# Fitting a minibinder to a GNAT acetyltransferase

A tryptophan on a β-strand offers a broad aromatic face at this site, which also includes helices and loops carrying acidic side chains. The target is a GNAT family N-acetyltransferase from Mangrovimonas, possibly one domain of it, and its partner is a 64-residue minibinder. All structures and outcomes here are model predictions, and none comes from an experiment.

Target sequence: MSKNSLPVLKTKRLLLRALKSEDWKMISFLRSDPKINEFVDRPKAETKEAALAFINKIINPVDGPPAQYWGICLRSKDSIIGTVCLWNFSEDRTQAELGYDLNYEFQGKGYMNECLNEILRFGFQYLNLKEISAMTHYNNVASMKLLERLGFLKEAKPFEEDPNLLIFRKSNPNAH

Starting binder: MSEALRELLKLGWGARFIRRLEREGASPELIAKVLEEYAKLPDRGRPSFRKVMEIYERYLRERR

Folding the sequences together gives this model.
């Protein structure tokens, strides 16, 4: 039963919750704004209908459990300021990839570092992942610095299928 | 060709997926089937080679 529900996660300043239809405007912005998506190559959601469709696919998956995908809120606000997810799980579900974005008005305040510390704890302790990876464009200096601060190690070689993407990995500190 | 596949191909990832499946020995017909199925999946992040390969390997098992 609880396998199909996304847990709410809390930090000092943040609440991470499931997406809801009211988030469509910020979802459209986060997925379509050229500044936010400068280093990310993914489908846009420029219309209300596209944003609602995206949200619906995330919260009502056709095959399998709910996505591990959260809206990031300040504790005092209901509106989201960004998103974070664990996705691209390995078949044995011991590995997953980290994805995140943040409205640029909220960057530079330590929010994403605070958020990702909680997501890493959740992934390693609750989901029992052995490894979490992230990929970022080689020009995305901010993302690289964030991942390094979180203890990710950069692989020597870029992603074979897209050399613009650097691969960062972090092993579960409590695994053998 | 479905609209979902057309959108995937605009991202440039389509060409990368095709090249990878060709290196695996997939026929053009099998590549099309794999990519049509992949393109229908929920969009969650950047296109995923892991998921494309899972679909491809499933098709190989089903054909045997």
């Amino acid at each position: 039963m609880s396998k199909n529900s996304l847990p709410v996660l809390k930090t000092k300043r943040l609440l991470l919750r499931a997406l809801k239809s009211e988030d469509w405007k910020m979802i459209s912005f986060l997925r379509s704004d050229p500044k936010i998506n400068e280093f990310v190559d993914r489908p846009k959601a420029e219309t209300k209908e596209a944003a609602l469709a995206f949200i619906n696919k995330i919260i009502n998956p056709v095959d399998g459990p709910p996505a591990q995908y959260w809206g990031i809120c300040l504790r005092s606000k209901d509106s989201i300021i960004g998103t974070v997810c664990l996705w691209n799980f390995s078949e044995d579900r011991t590995q997953a990839e980290l994805g995140y974005d943040l409205n640029y008005e909220f960057q530079g305040k330590g929010y994403m570092n605070e958020c990702l510390n909680e997501i890493l704890r959740f992934g390693f302790q609750y989901l029992n992942l052995k490894e979490i990876s992230a990929m970022t464009h080689y020009n995305n200096v901010a993302s690289m610095k964030l991942l390094e601060r979180l203890g990710f190690l950069k692989e020597a070689k870029p992603f074979e299928e897209d050399p613009n993407l650097l691969i960062f990995r972090k092993s579960n500190p409590n695994a053998h | 060709m479905s609209e979902a596949l057309r959108e995937l191909l605009k991202l440039g990832w389509g060409a990368r997926f095709i090249r990878r499946l060709e290196r695996e020995g997939a026929s053009p017909e099998l590549i099309a089937k794999v990519l049509e199925e992949y393109a229908k999946l929920p969009d969650r992040g950047r296109p995923s080679f892991r998921k494309v390969m899972e679909i491809y390997e499933r098709y190989l098992r089903e054909r045997r």

Each design applies its swaps to the best design so far. Swapped residues always belong to the binder, and the residues they touch belong to the target.

## The binder's long loop and its flanking helices

Problem 1. Asp43 forms a salt bridge with target Arg31, Phe49 rests on Phe159 and Glu161, and Lys51 grazes Asn88. What follows from Asp43→Lys, Phe49→Tyr and Lys51→Leu?

Solution. Predicted affinity is lower, and no reliable pose emerges. Lysine may repel Arg31, though either other swap could be responsible.

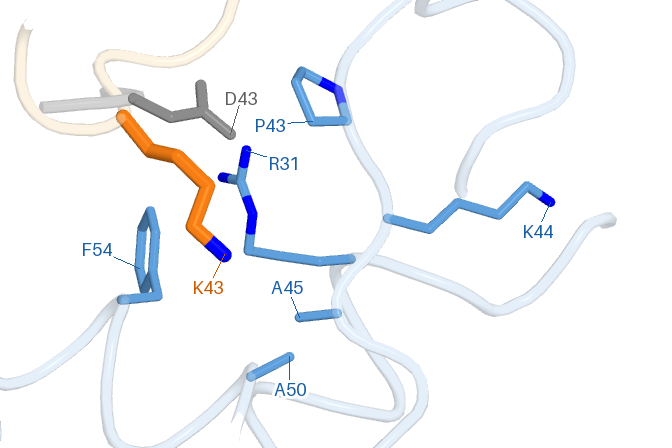
Asp43→Lys overlaid on the earlier pose, with the old side chain gray, the new one orange and target residues, including Arg31 and Pro43, blue. The close-ups each come from a single predicted structure, whose polar contacts are dashed; the description keeps to bonds found in a majority of the models.

Problem 2. Arg20 pairs with target Glu161, which Phe49 also touches, while Ser48 meets Trp87 and hydrogen-bonds to Asn88. How do Arg20→His, Ser48→Gln and Phe49→Asn fare?

Solution. Computed binding goes down. The binder's placement is uncertain, perhaps because a charge and an aromatic ring disappear together.

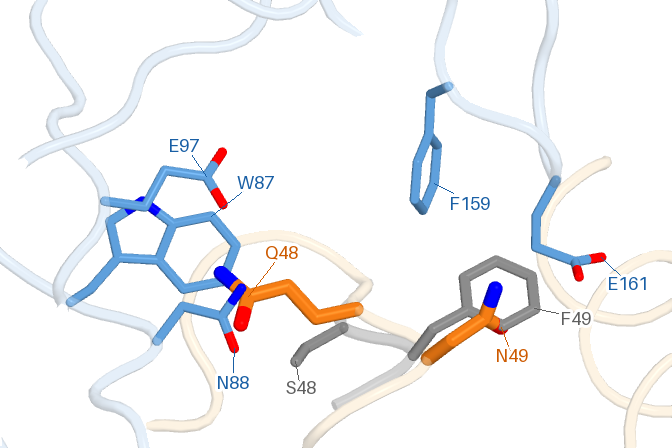
Phe49→Asn and Ser48→Gln overlaid near target Trp87, Asn88 and Phe159.

Problem 3. Leu11, in a binder loop, lies along target Asp41, Arg42 and Pro43, and Arg50 hydrogen-bonds to the Asn88 backbone. What do Leu11→Phe, Ser48→Thr and Arg50→Lys do?

Solution. The design is less likely to bind, by the model. With no dependable pose, contacts cannot explain why.

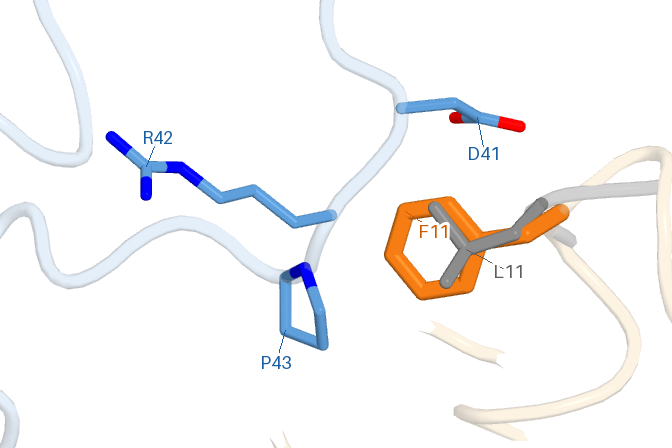
Leu11→Phe overlaid beside target Asp41, Arg42 and Pro43.

Problem 4. Trp13, in helix 2, hydrogen-bonds to target Asp41 and touches Phe159, Asp162 and Leu165. Gly45, in the long loop, skims Arg42 and Trp87. What comes of Trp13→Ala with Gly45→Tyr?

Solution. The modelled interface improves greatly, and both swaps are kept. Tyr45 nestles among target Val40, Trp87, Gly99 and Tyr100, hydrogen-bonding to the Tyr100 backbone. Binder Gly12, Ala13 and Arg16 all engage target Asp41. The ring probably fills space that glycine leaves empty, while alanine may let helix 2 settle, but the two effects cannot be separated.

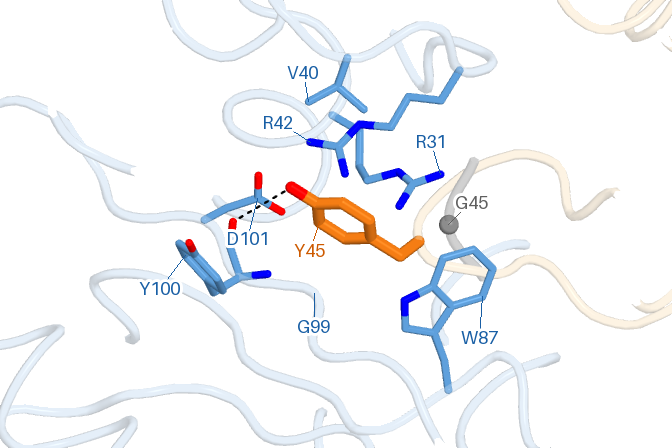
Gly45→Tyr among target Val40, Trp87, Gly99 and Tyr100.

Problem 5. Leu11 now touches target Arg42 and Pro43, and Phe49, in helix 4, still meets Phe159 and Glu161. What about Leu11→Phe and Phe49→Val?

Solution. Predicted affinity is far lower, with no trustworthy pose. Phenylalanine may crowd the target loop, or valine may fall short of Phe159.

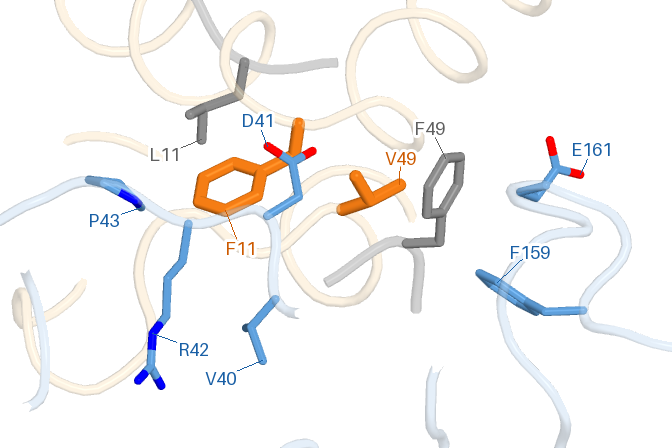
Leu11→Phe and Phe49→Val overlaid near target Arg42, Pro43 and Phe159.

Problem 6. Next to Phe49, Arg50 lies across target Asn88, Phe89 and Ser90 and hydrogen-bonds to Gln95. Binder Glu54 sits near the like charge of target Glu91. What is the effect of Phe49→Leu, Arg50→Trp and Glu54→Asp?

Solution. Computed binding goes down sharply, and the pose is unresolved. Losing the ring at 49 or the polar reach of arginine could be the cause.

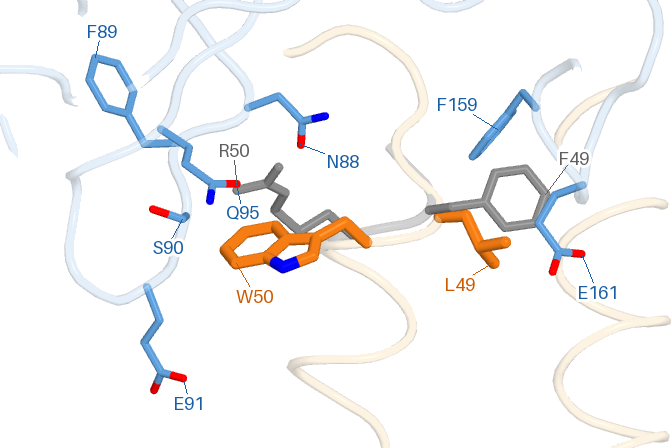
Arg50→Trp and Phe49→Leu overlaid near target Asn88, Phe89 and Phe159.

## Around target Arg31, Ile58 and Trp87

Problem 7. Ala4, in helix 1, has no steady partner, Asp43 touches target Phe54, and Arg44 leans on Trp87 while its backbone bonds to Arg31. How does the design respond to Ala4→Glu, Asp43→Ser and Arg44→Pro?

Solution. Predicted affinity is higher, so all three carry forward. Ser43 and Pro44 both make backbone hydrogen bonds to Arg31, Pro44 fits against Ile58, Tyr69 and Trp87, and Glu4 brushes Lys57. Proline plausibly stiffens the loop while suiting this hydrophobic patch, although its share is not isolated.

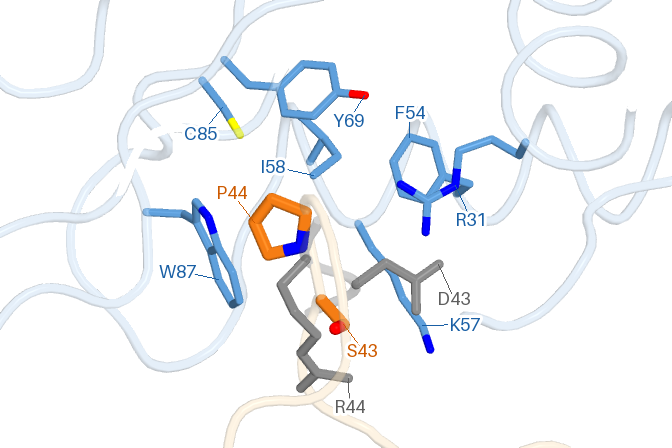
Arg44→Pro and Asp43→Ser near target Arg31, Ile58, Tyr69 and Trp87.

Problem 8. Leu41, in the long loop, scarcely reaches target Lys57, and Val52, in helix 4, makes no lasting contact. What results from Leu41→His and Val52→Leu?

Solution. Computed binding is about level, and neither swap is kept. His41 touches target Val62 and hydrogen-bonds to Asp63, and Glu4 pairs with Lys57, yet these extra contacts bring no clear gain.

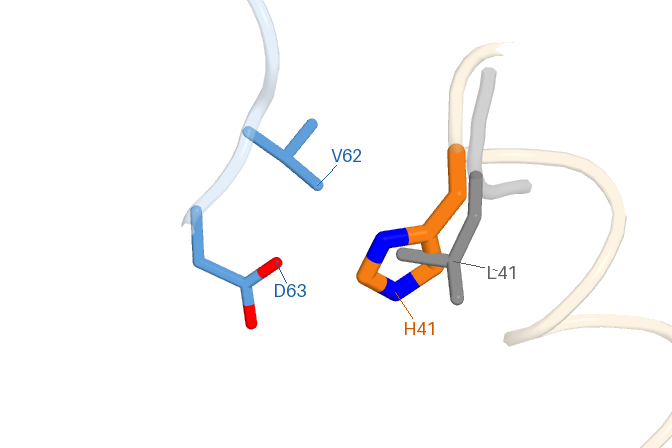
Leu41→His beside target Val62 and Asp63.

Problem 9. Arg46, in the long loop, lies against target Trp87, Met135 and Leu165 and pairs with Glu97. Arg20 pairs with Glu161, and Leu11 lines the Asp41 loop. Where do Leu11→Lys, Arg20→Ile and Arg46→Val lead?

Solution. By the model, the design is far less likely to bind, and it has no settled position. Removing two salt bridges to an acidic surface is a likely contributor.

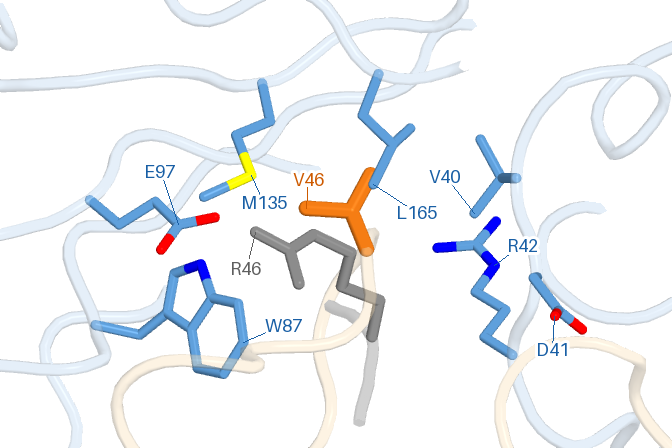
Arg46→Val near target Trp87, Glu97, Met135 and Leu165.

Problem 10. Leu41 grazes target Lys57, Pro44 occupies the Ile58 patch, and Ser48 hydrogen-bonds to Asn88. What happens with Leu41→Gln, Pro44→Leu and Ser48→Leu?

Solution. Predicted affinity is much lower, and the model cannot place the binder reliably. The loop may miss both proline's rigidity and serine's hydroxyl.

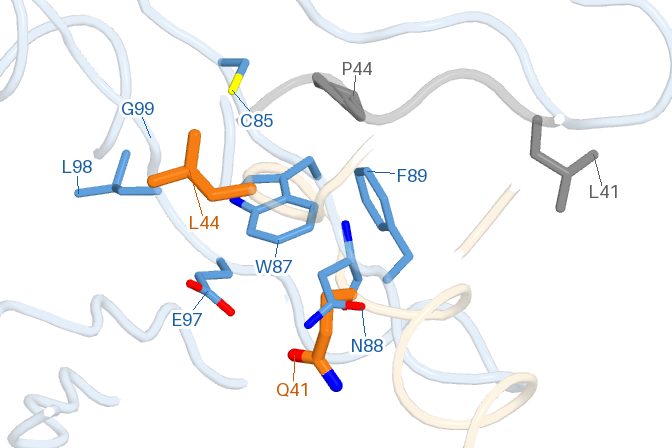
Pro44→Leu and Leu41→Gln overlaid, with target Cys85, Trp87 and Asn88.

Problem 11. Pro44 contacts target Ile58, Tyr69 and Trp87, Arg50 rests on Phe89 and Ser90, and Glu54 just reaches Glu91. How do Pro44→Leu, Arg50→His and Glu54→Gln compare?

Solution. The modelled interface deteriorates. Leu44 trades Ile58 for target Phe54, and His50 bonds to the Phe89 backbone. Binder Gly12 and Ala13 lose their bonds to Asp41, and Tyr45 leaves Val40, which suggests that the whole binder shifts.

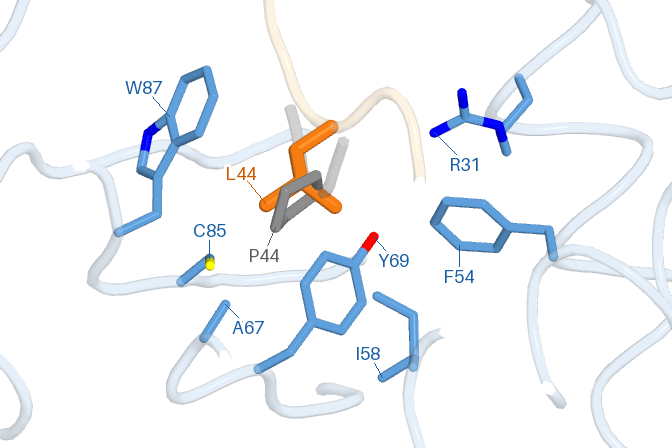
Pro44→Leu among target Phe54, Ile58, Tyr69 and Trp87.

## The target's Asp41 loop and nearby surfaces

Problem 12. Leu11 lines target Asp41 through Pro43, the Ala13 backbone bonds to Asp41, and Tyr45 sits among Val40, Trp87, Gly99 and Tyr100. What do Leu11→Ile, Ala13→Phe and Tyr45→Gly bring?

Solution. Computed binding goes down steeply. Ile11 keeps leucine's partners, but Phe13 touches Asp41 and Asp162 without the backbone bond, and Gly45 hardly reaches the target. This roughly reverses design 4, supporting the pairing of a small residue at 13 with a ring at 45.

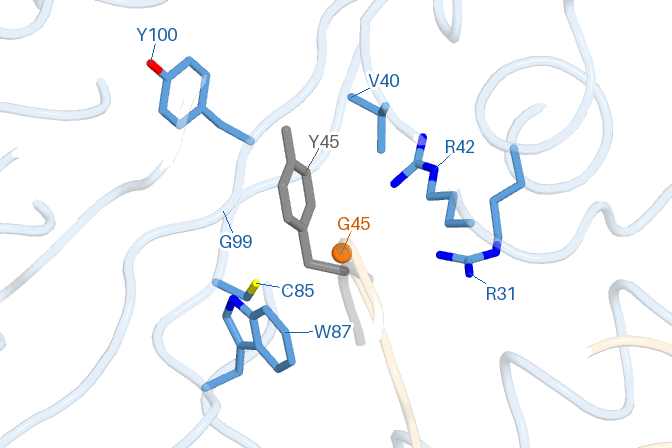
Tyr45→Gly among target Val40, Trp87, Gly99 and Tyr100.

Problem 13. Leu11 lies on that same target loop, and the Gly12 backbone hydrogen-bonds to Asp41. What follows Leu11→Ile and Gly12→Pro?

Solution. Predicted affinity is essentially unchanged, and the best design so far stands. Ile11 holds the same contacts. Proline has no amide hydrogen to donate, but its packing against Asp41 may compensate.

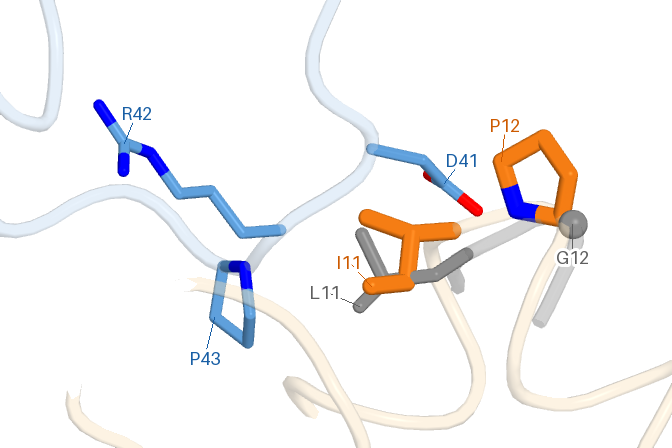
Leu11→Ile and Gly12→Pro beside target Asp41, Arg42 and Pro43.

Problem 14. Leu11 touches target Asp41 through Pro43, while Pro44 and Tyr45 share Trp87. How does a design with Leu11→Arg, Pro44→Phe and Tyr45→Asn fare?

Solution. It is less likely to bind, by the model. Arg11 gains a salt bridge to Asp41 and Phe44 spreads over the hydrophobic patch, but Asn45 touches only Gly99, and binder Gly12 and Ala13 lose their backbone bonds. These losses apparently outweigh the gains.

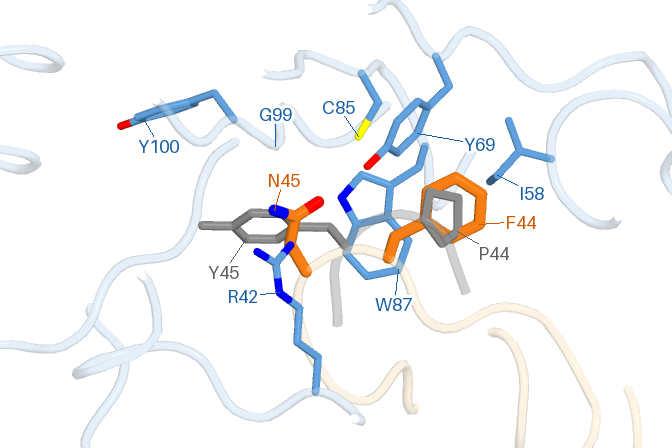
Pro44→Phe and Tyr45→Asn near target Ile58, Tyr69, Trp87 and Gly99.

Problem 15. Arg16, in helix 2, pairs with target Asp162, the Ser43 backbone bonds to Arg31, and Leu11 rests on the Asp41 loop. What about Leu11→Met, Arg16→Tyr and Ser43→Asp?

Solution. The modelled interface deteriorates badly. Met11 and Asp43 preserve the earlier contacts, whereas Tyr16 touches Asp162 without a salt bridge. Lost charge complementarity is the likeliest reason.

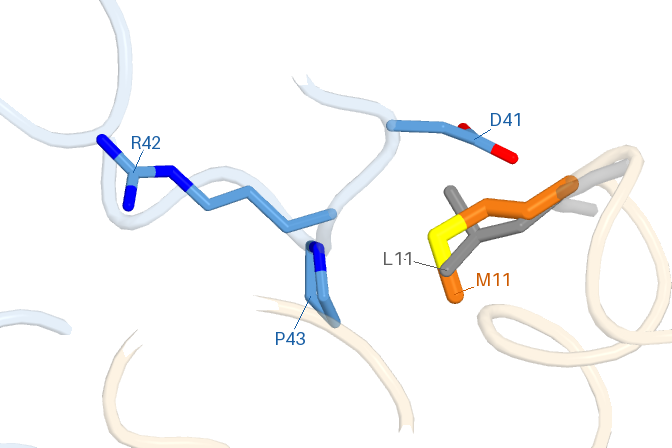
Leu11→Met beside target Asp41, Arg42 and Pro43.

## Target Lys57 and the Glu161 loop

Problem 16. Ala39, in helix 3, and Leu41 both graze target Lys57, and Leu11 lies along Asp41 through Pro43. What comes of Leu11→Ile, Ala39→Val and Leu41→His?

Solution. Computed binding goes up, and all three swaps are kept. Ile11 retains its partners, the Val39 backbone bonds to Lys57, and His41 meets Val62 and bonds to Asp63. Binder Pro42 gains Ile58 and Pro61. Since His41 and Ile11 appear in neutral designs 8 and 13, the gain may come from valine or from the combination.

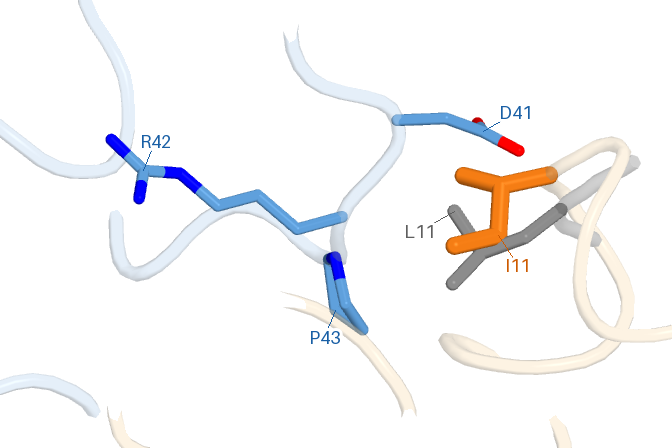
Leu11→Ile beside target Asp41, Arg42 and Pro43.

Problem 17. Glu4 now pairs with target Lys57, and Ser48 touches Trp87 and bonds to Asn88. What do Glu4→Asp and Ser48→Met do?

Solution. Predicted affinity is far lower. Asp4 keeps the salt bridge, but Met48 loses the hydrogen bond, and binder Arg20 and Arg23 lose their pairing with Glu161. The longer side chain may push helix 2 out of register with the target.

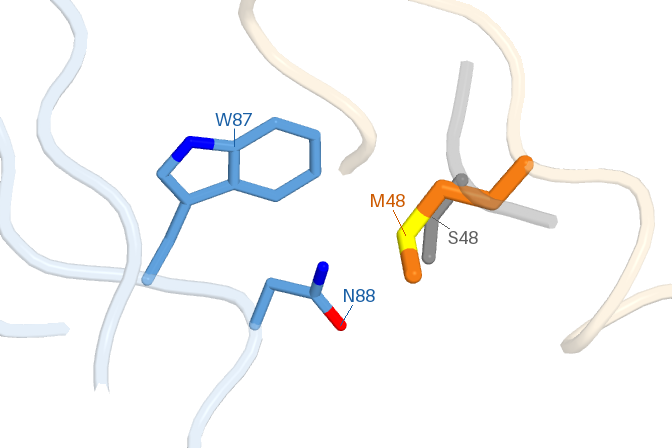
Ser48→Met beside target Trp87 and Asn88.

Problem 18. Glu4 and Val39 both engage target Lys57, and Phe49 rests on Phe159 and Glu161. What results from Glu4→Gln, Val39→Ala and Phe49→Arg?

Solution. The design is much less likely to bind, by the model. Ala39 keeps the backbone bond, but Gln4 forms no salt bridge. Arg49 leaves Phe159 and pairs with Glu161, which binder Arg23 releases. It seems to give up aromatic packing merely to compete for an occupied charge.

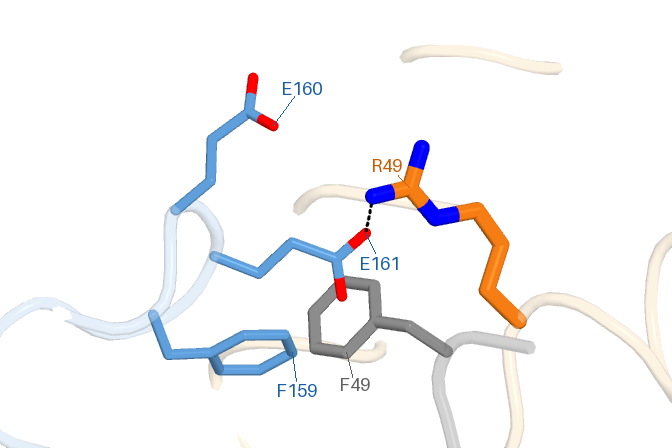
Phe49→Arg near target Phe159, Glu160 and Glu161.

## The whole interface

Design 16 is the best overall, with predicted affinity far higher than at the start. It carries Ala4→Glu, Leu11→Ile, Trp13→Ala, Ala39→Val, Leu41→His, Asp43→Ser, Arg44→Pro and Gly45→Tyr.

Final binder: MSEELRELLKIGAGARFIRRLEREGASPELIAKVLEEYVKHPSPYRPSFRKVMEIYERYLRERR

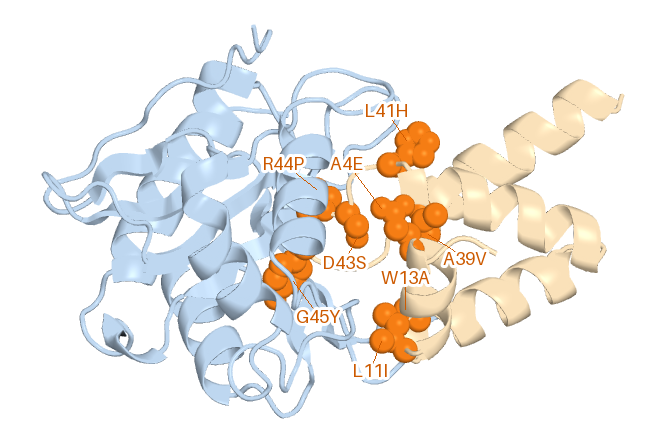
The final complex, with the target pale blue, the binder pale orange and side chains that differ from the start as orange spheres.

The predictions favor a binder loop wrapped around target Trp87. That means a compact proline at 44 against Ile58 and Tyr69, a tyrosine at 45 reaching Gly99 and Tyr100, an arginine at 46 for Glu97, and a small serine at 48 for Asn88. Just beyond, they favor phenylalanine at 49 on target Phe159 and arginine at 50 along Asn88 through Ser90.

In helix 2, they favor a small residue at 13, whose backbone can meet target Asp41, and arginines at 16, 20 and 23 facing Asp162 and Glu161. Leucine or isoleucine suits position 11, while binder Glu4, Val39 and His41 cover the surface from target Lys57 to Asp63.

Designs fare worse in the model when they add bulk at 13, 44 or 48, shrink Tyr45, replace Phe49 or remove the arginines that face acidic residues. Because every design combines swaps, each of these preferences is an inference.